Designing a helical minibinder against the Mycobacteroides tail terminator

This site on the Mycobacteroides tail terminator poses a mixed chemical problem. It combines exposed backbone groups, which need hydrogen-bond partners once water is displaced, with nonpolar side chains and proline-rich loops. The starting binder, 63 residues long, meets all of this with its first helix.

Target sequence: MGLYPPMLHPDLEKVAGIYLSGRAEVTVAVGTKLPPTPPNRTKPAPFLRTEFGGGGQINPLEFRLHTILHSYNADEDAAADTSITATALLGAASGETVNGWFISHAVADVLTHRTPDPDVPNMARYRSQATWIVTGKPLGSPITP

Starting binder: MSIERAIRKAMNYLDQLEEDAEFFLSYYKARGIDGDIADILKQLIEVIRQLKELVEYLRKQAQ

Predicted structure:
């Protein structure tokens, strides 16, 4: 029975990145990919990376989607502090519309913990996770406003 | 104070509900589904619109 159209979910790591980039409390660069390695002699800049952690459709209108957050900093304490701040912001996103996507519920469900990244040995990395319930858009809708 | 934020979030919820209801009303109408579901959606859209007017009134009173 086709009572409901196919529904699109957002490119969640992009939406989460936009949300964090718009917050005054976030003072480091935010992106979905690791930044290029800086030239020699230069320390890498602190960075937040948002990663889509999967999810699923929970009803005809909504998806439960996970953002994995990675905080990189040469300063161990700063990596952790930035992660704790950004994780709290992700968990407080209920009622926000970000890049045309509405977040009906948000929770920080995996709190900040240390996870060294072997691909980035010169920086500390802290990870966390938030879960958002996001209203989908019917197939054929613009994904970006 | 978070009253301005609370009002903004309330409007965001109502905007999304209105959009969803209007889309499905049109979607079902295009498929010949005009009975009780369509009538309920029409009623919900009107309620949402009245609530949006109320939220907008409260926003102006807080300024």
């Amino acid at each position: 029975m086709g009572l409901y159209p196919p529904m699109l979910h957002p490119d969640l790591e992009k939406v989460a990145g936009i949300y964090l980039s718009g917050r005054a409390e976030v003072t480091v660069a935010v992106g979905t990919k690791l930044p290029p390695t800086p030239p020699n002699r230069t320390k890498p800049a602190p960075f937040l990376r948002t990663e889509f952690g999967g999810g699923g459709q929970i009803n005809p209108l909504e998806f439960r989607l996970h953002t994995i957050l990675h905080s990189y900093n040469a300063d161990e304490d700063a990596a952790a502090d930035t992660s704790i701040t950004a994780t709290a912001l992700l968990g407080a996103a209920s009622g926000e519309t970000v890049n045309g996507w509405f977040i009906s519920h948000a929770v920080a469900d995996v709190l900040t913990h240390r996870t060294p990244d072997p691909d980035v040995p010169n920086m500390a990395r802290y990870r966390s996770q938030a879960t958002w319930i996001v209203t989908g858009k019917p197939l054929g809708s613009p994904i970006t406003p | 104070m978070s009253i301005e934020r609370a009002i903004r979030k309330a409007m965001n919820y109502l905007d999304q509900l209105e959009e969803d209801a209007e889309f499905f009303l049109s979607y079902y109408k295009a498929r010949g589904i005009d009975g009780d579901i369509a009538d309920i959606l029409k009623q919900l859209i009107e309620v949402i619109r009245q609530l949006k007017e109320l939220v907008e009134y409260l926003r102006k009173q807080a300024q």

All structures and outcomes here are computed, and none has been measured. Changes are always to the binder, and each design is made from, and compared with, the current lead.

1. The Asp20→Thr variant is predicted to bind more avidly than the starting binder. Midway along the first helix, Asp20 only grazes target Leu61 and Thr135, whereas threonine rests against Leu61. Trading a charge for a methyl-bearing side chain probably suits that nonpolar neighbour, although binder Tyr27 loses contact with target Tyr4. This becomes the current lead.

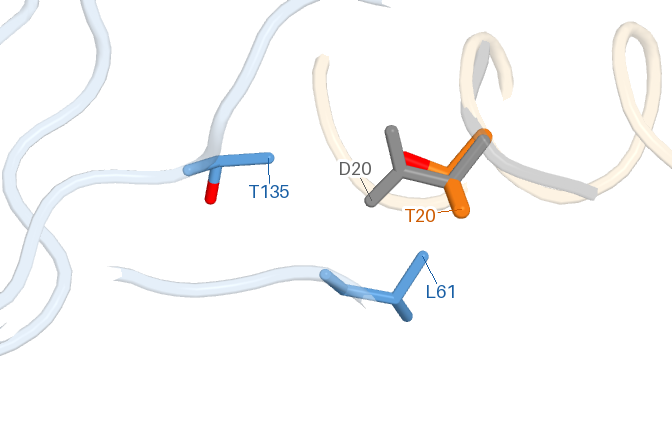
Asp20→Thr near target Leu61 and Thr135, with the old side chain gray, the new one orange and target residues blue. Here and below, any dashes link polar atoms that lie close in one sampled model; only those that persist from model to model count as bonds in the text.

2. With Glu22→Gln in place, the binder is predicted to match the current lead. Neither side chain makes a lasting target contact from this first-helix position, so the charge seems to matter little. Glu22 stays.

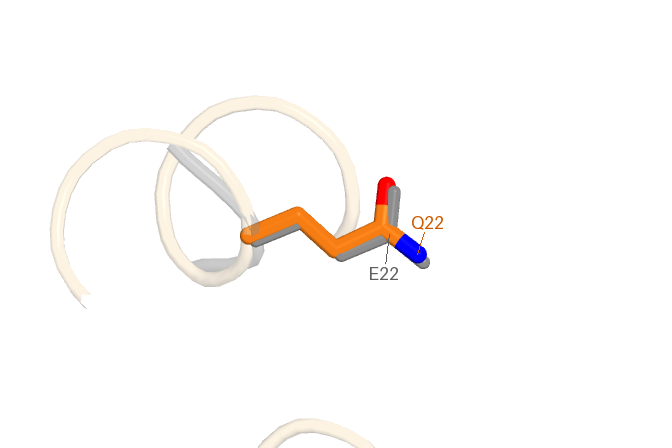
Glu22→Gln, with no target residue close enough to draw.

3. Asn12→Thr greatly destabilizes the modelled complex. Asn12 hydrogen-bonds to the backbone of target Gly95 and lies against Phe102. The variant has no reliable predicted arrangement, so it is only an inference that the shorter, branched threonine cannot replace the amide. Asn12 stays.

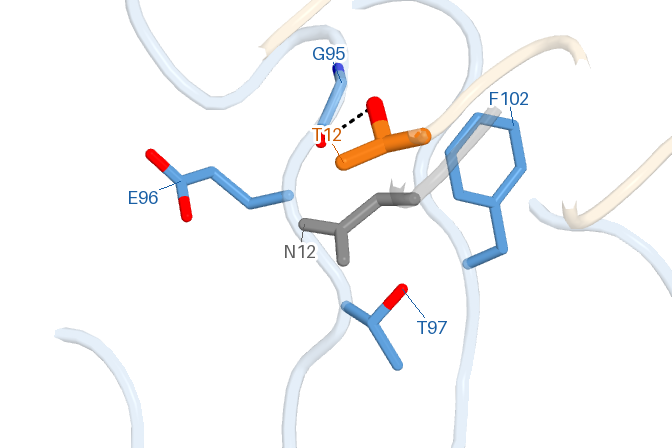
Asn12→Thr beside target Gly95, Glu96, Thr97 and Phe102.

4. The Ser26→Asp + Tyr27→Gly variant shows reduced predicted binding and is dropped. Position 26 holds no contact either way, but glycine removes the ring that lay on target Pro5, and binder Tyr28 loses its hydrogen bond to the backbone of target Leu3. Lost packing and a more flexible helix are plausible causes, though the two changes are not separated.

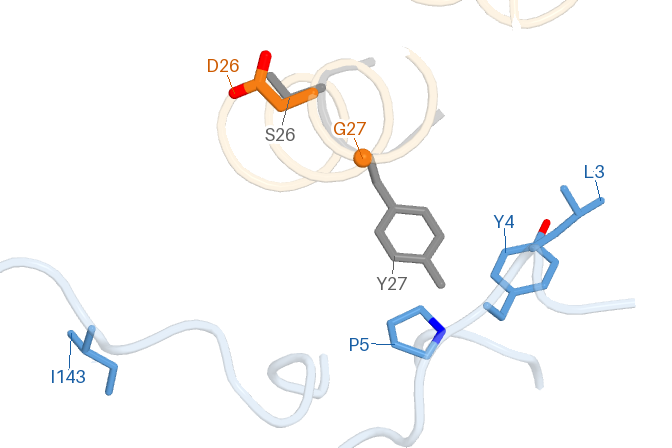
Ser26→Asp + Tyr27→Gly with target Leu3, Tyr4, Pro5 and Ile143.

5. The Phe24→Met + Tyr28→Glu variant is expected to bind less avidly than the current lead. Phe24 spans target Tyr4, Pro5 and Leu61, while methionine reaches only Tyr4. Glutamate gives up Tyr28's hydrogen bond to the target Leu3 backbone. Binder Tyr27 picks up such a bond, and Tyr13 and Phe23 gain packing, apparently without making up the difference. Neither change is kept.

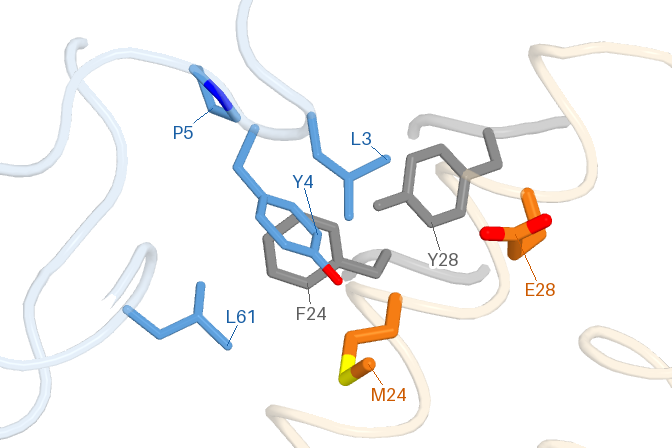
Phe24→Met + Tyr28→Glu with target Leu3, Tyr4, Pro5 and Leu61.

6. With Lys29→Ile + Arg31→Leu, the binder is expected to match the current lead. Near the end of the first helix, position 29 stays off the target, while Leu31 settles against target Met1, which arginine only brushed. Binder Tyr27 also regains target Tyr4. The added nonpolar contact brings no evident benefit, and the pair is left behind.

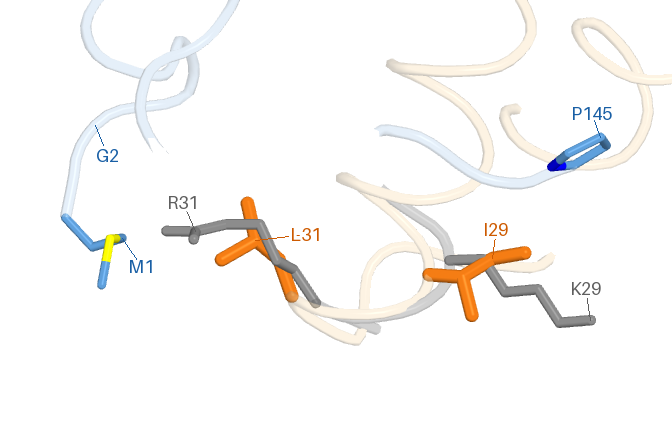
Lys29→Ile + Arg31→Leu with target Met1, Gly2 and Pro145.

7. Phe24→Leu leaves the predicted stability of the complex about unchanged. Leucine keeps target Tyr4 but loses Pro5 and Leu61. Meanwhile binder Lys9 gains a salt bridge to target Glu96, and binder Tyr27 meets target Tyr4, which may compensate. A ring at 24 thus appears dispensable, but Phe24 stays.

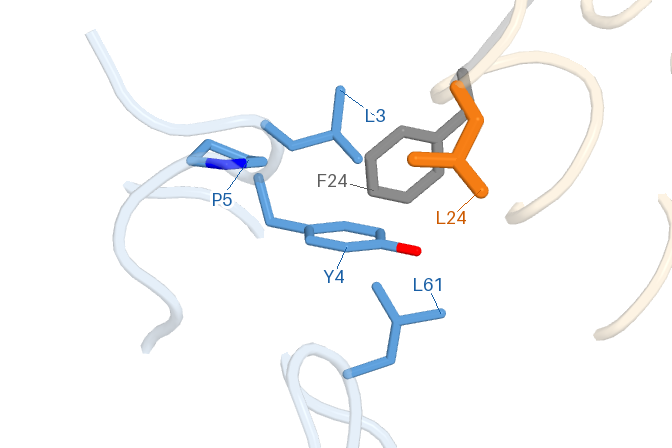
Phe24→Leu among target Leu3, Tyr4, Pro5 and Leu61.

8. The Ser26→Ala + Asp34→Ala variant shows improved predicted binding. Unlike serine, Ala26 sits against target Pro142, and binder Phe23 and Tyr27 now touch that proline too. The salt bridge from binder Lys9 to target Glu96 also forms. Loop position 34 stays clear of the target. A small, helix-favoring methyl group plausibly completes a nonpolar seat for the proline, but Ala34 could contribute indirectly. Both changes enter the current lead.

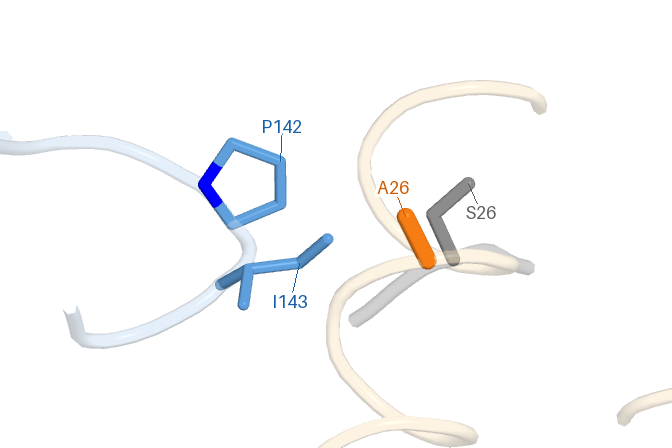
Ser26→Ala beside target Pro142 and Ile143.

9. The Arg5→Pro + Arg31→Trp variant is predicted to bind less avidly and is dropped. Proline removes a positive charge near target Arg23 but may strain the helix. Tryptophan leans on target Met1 in place of Arg31's hydrogen bond to the target Pro142 backbone. Binder Phe23, Ala26 and Tyr27 all lose Pro142, which probably outweighs Tyr27's new bond to the target Gly2 backbone.

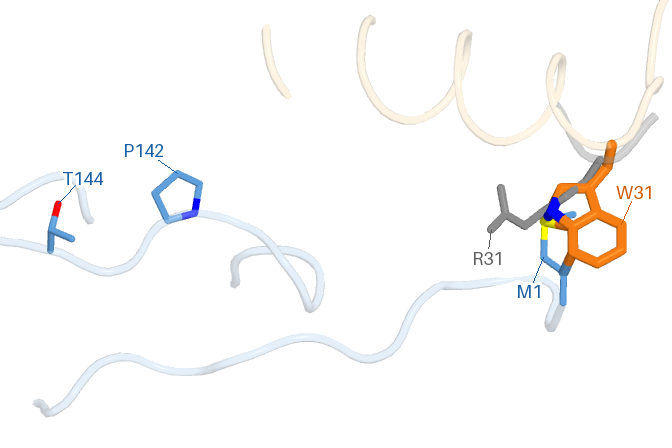
Arg31→Trp with target Met1, Pro142 and Thr144.

10. With Tyr27→Trp + Tyr28→Leu, the binder is predicted to fall far short of the current lead. Trp27 leaves target Pro142, covers Leu3, Tyr4 and Pro5, and bonds to the Leu3 backbone. Leu28 loses both tyrosine's bond and its packing there. Binder Phe23 also loses target Pro142, and binder Phe24 loses target Pro5 and Leu61, suggesting that the whole aromatic cluster is disturbed. Both tyrosines stay.

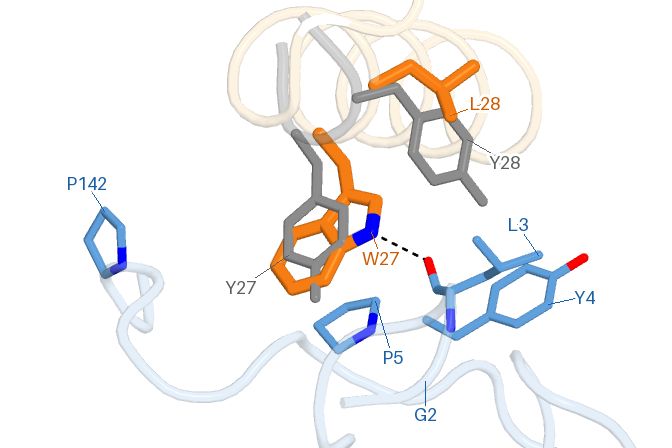
Tyr27→Trp + Tyr28→Leu with target Leu3, Tyr4, Pro5 and Pro142.

11. Glu22→Gln, now on the newer lead, leaves the modelled complex about as stable as before. Again neither residue engages the target, and glutamate is retained.

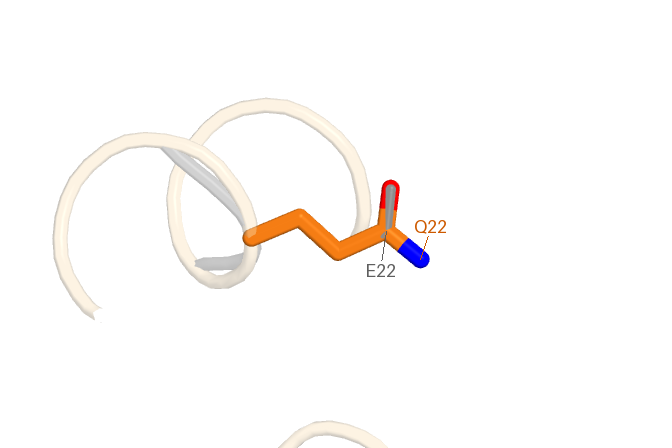
Glu22→Gln, with no target residue within drawing range.

12. The Asn12→Thr variant of this lead shows sharply reduced predicted binding and is discarded. Threonine still touches target Phe102 but lacks the bond to the Gly95 backbone. Binder Arg8 loses its salt bridge to target Glu96, and binder Lys9 its packing on that residue. Together with design 3, this suggests that the amide anchors this stretch of helix.

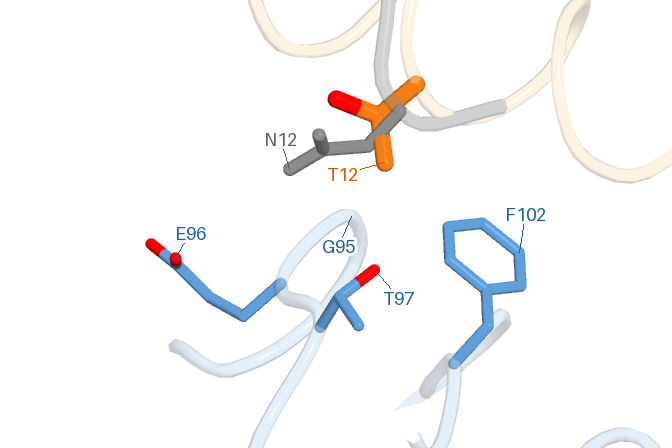
Asn12→Thr with target Gly95, Glu96, Thr97 and Phe102.

13. The Phe23→Leu + Asp39→Glu variant is expected to bind far less avidly. Phe23 bridges target Pro5, Pro138, Ser141 and Pro142, whereas leucine keeps only Pro138, and binder Ala26 and Tyr27 lose Pro142 as well. Position 39, in the second helix, is off the interface either way. Aromatic faces stack well on prolines, so the missing ring is the likelier cause. Neither change is kept.

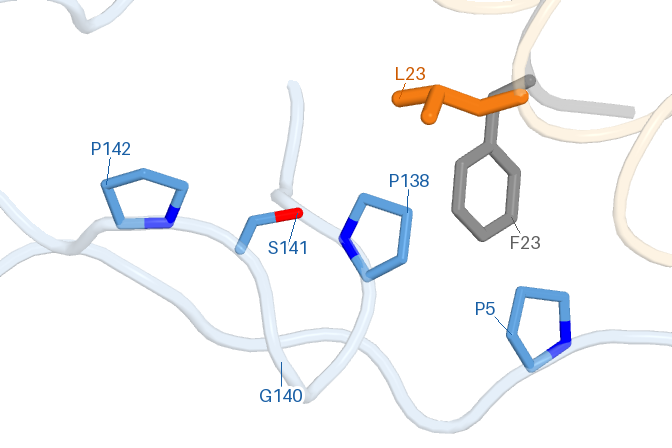
Phe23→Leu with target Pro5, Pro138, Ser141 and Pro142.

14. With Phe23→Leu + Ala30→Glu, the binder is predicted to underperform the current lead by a wide margin. Leucine again holds only target Pro138, and Glu30 loses alanine's light touch on target Pro142 and Ile143. Binder Ala26, Tyr27 and Arg31 all let go of Pro142. The repeat points toward Leu23 without isolating it, and the pair is dropped.

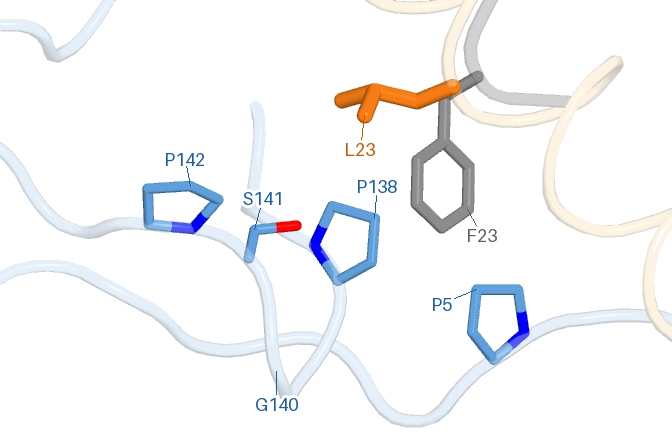
Phe23→Leu among target Pro5, Pro138, Gly140, Ser141 and Pro142.

15. Thr20→His + Ala30→Val strongly destabilizes the computed complex. Thr20 only skims target Leu61 and Thr135 in this lead, while histidine presses on both and bonds to the target Gly136 backbone. Valine makes firmer contact with target Ile143 than alanine does. These gains do not explain the result, and neither change is kept.

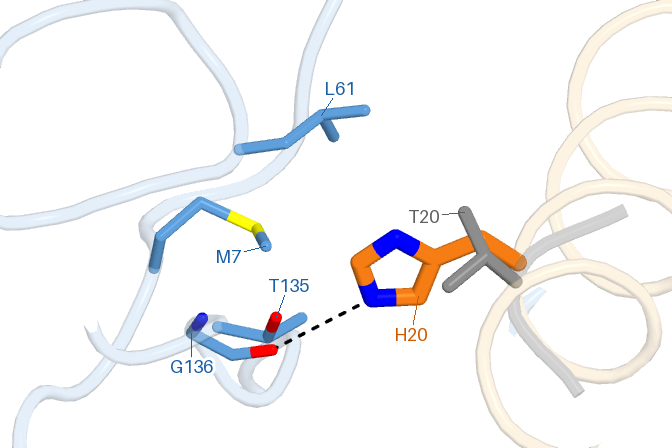
Thr20→His with target Met7, Leu61, Thr135 and Gly136.

16. The Lys9→Arg + Ala30→Leu variant shows greatly reduced predicted binding and is set aside. Arginine keeps target Ser94 and Gly95 but loses lysine's bond to the Ala92 backbone and its salt bridge to Glu96. Leu30 finds no stable partner, and binder Phe23, Ala26 and Tyr27 lose target Pro142. Both ends of the interface suffer, so either change could be responsible.

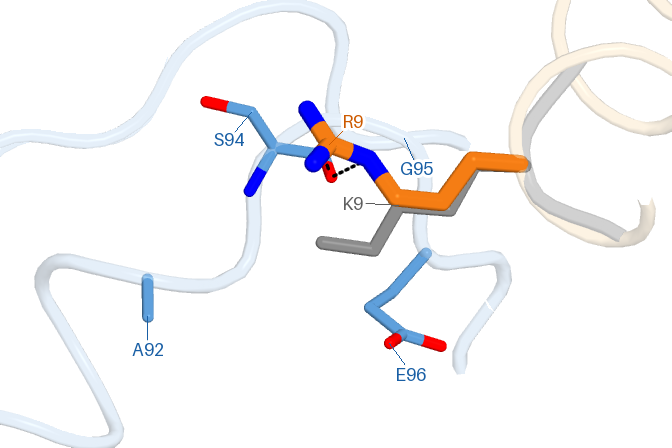
Lys9→Arg with target Ala92, Ser94, Gly95 and Glu96.

17. The Arg5→Glu + Gly35→Pro variant is predicted to bind more avidly. Position 5 swaps one like-charge neighbour, target Arg23, for another, target Glu96, and position 35 stays away from the target, so the contacts offer no clear explanation. Proline may stiffen the start of the second helix. Both changes are carried forward.

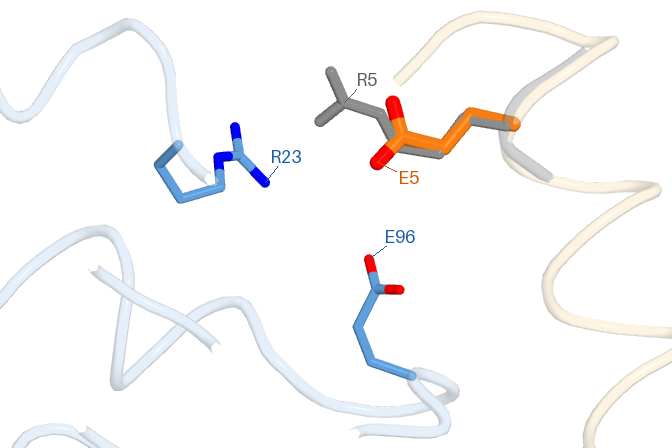
Arg5→Glu with target Arg23 and Glu96.

18. With Lys9→Tyr + Tyr13→Phe, the binder is expected to perform far below the current lead. Tyr9 gains a bond to the target Ser104 backbone but loses those to Ala92 and Ser94, along with the Glu96 salt bridge. Lacking a hydroxyl, Phe13 forfeits the bonds to the target Gly95 and Ser104 backbone and touches only Phe102. The depleted polar network is the probable cause, and neither change is kept.

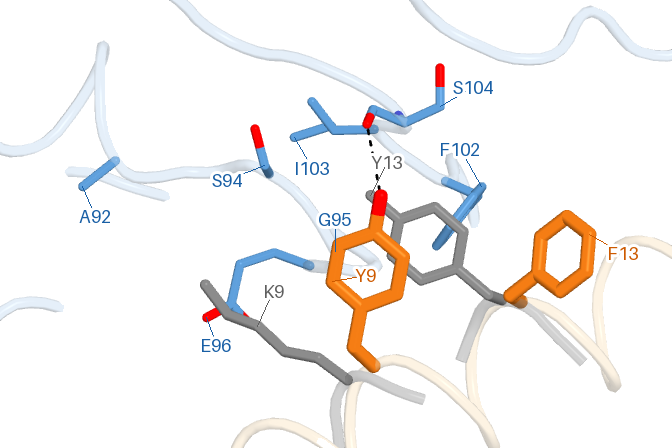
Lys9→Tyr + Tyr13→Phe with target Ala92, Ser94, Gly95, Glu96, Phe102 and Ser104.

The best overall is design 17, carrying Arg5→Glu + Asp20→Thr + Ser26→Ala + Asp34→Ala + Gly35→Pro. It is predicted to bind far better than the starting binder, with a confidently modelled interface.

Final binder: MSIEEAIRKAMNYLDQLEETAEFFLAYYKARGIAPDIADILKQLIEVIRQLKELVEYLRKQAQ

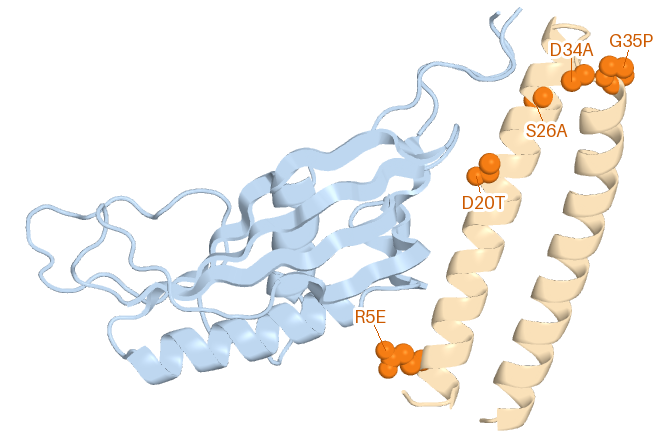
The final complex, with the target pale blue, the binder pale orange and side chains that differ from the start as orange spheres.

The predictions favor a helix with a polar grip at one end and an aromatic cluster at the other. At the polar end, the binder's Lys9 amine, Asn12 amide and Tyr13 hydroxyl together bond to the target backbone at Ala92, Ser94, Gly95 and Ser104, while binder Arg8 and Lys9 pair with target Glu96. In the middle, neutral threonine at 20 is preferred to aspartate beside target Leu61.

At the aromatic end, the favored arrangement gathers binder Phe23, Ala26 and Tyr27 around target Pro142, with binder Tyr28 and Arg31 bonding to target backbone and a small alanine at 30. Binder position 24 tolerates leucine, and 22 tolerates glutamine. The predictions argue against threonine at 12 and, from paired changes only, against replacing Lys9 or Tyr13, removing the rings at 23, 27 or 28, or enlarging 20 or 30. Extra contacts alone do not ensure better predicted binding.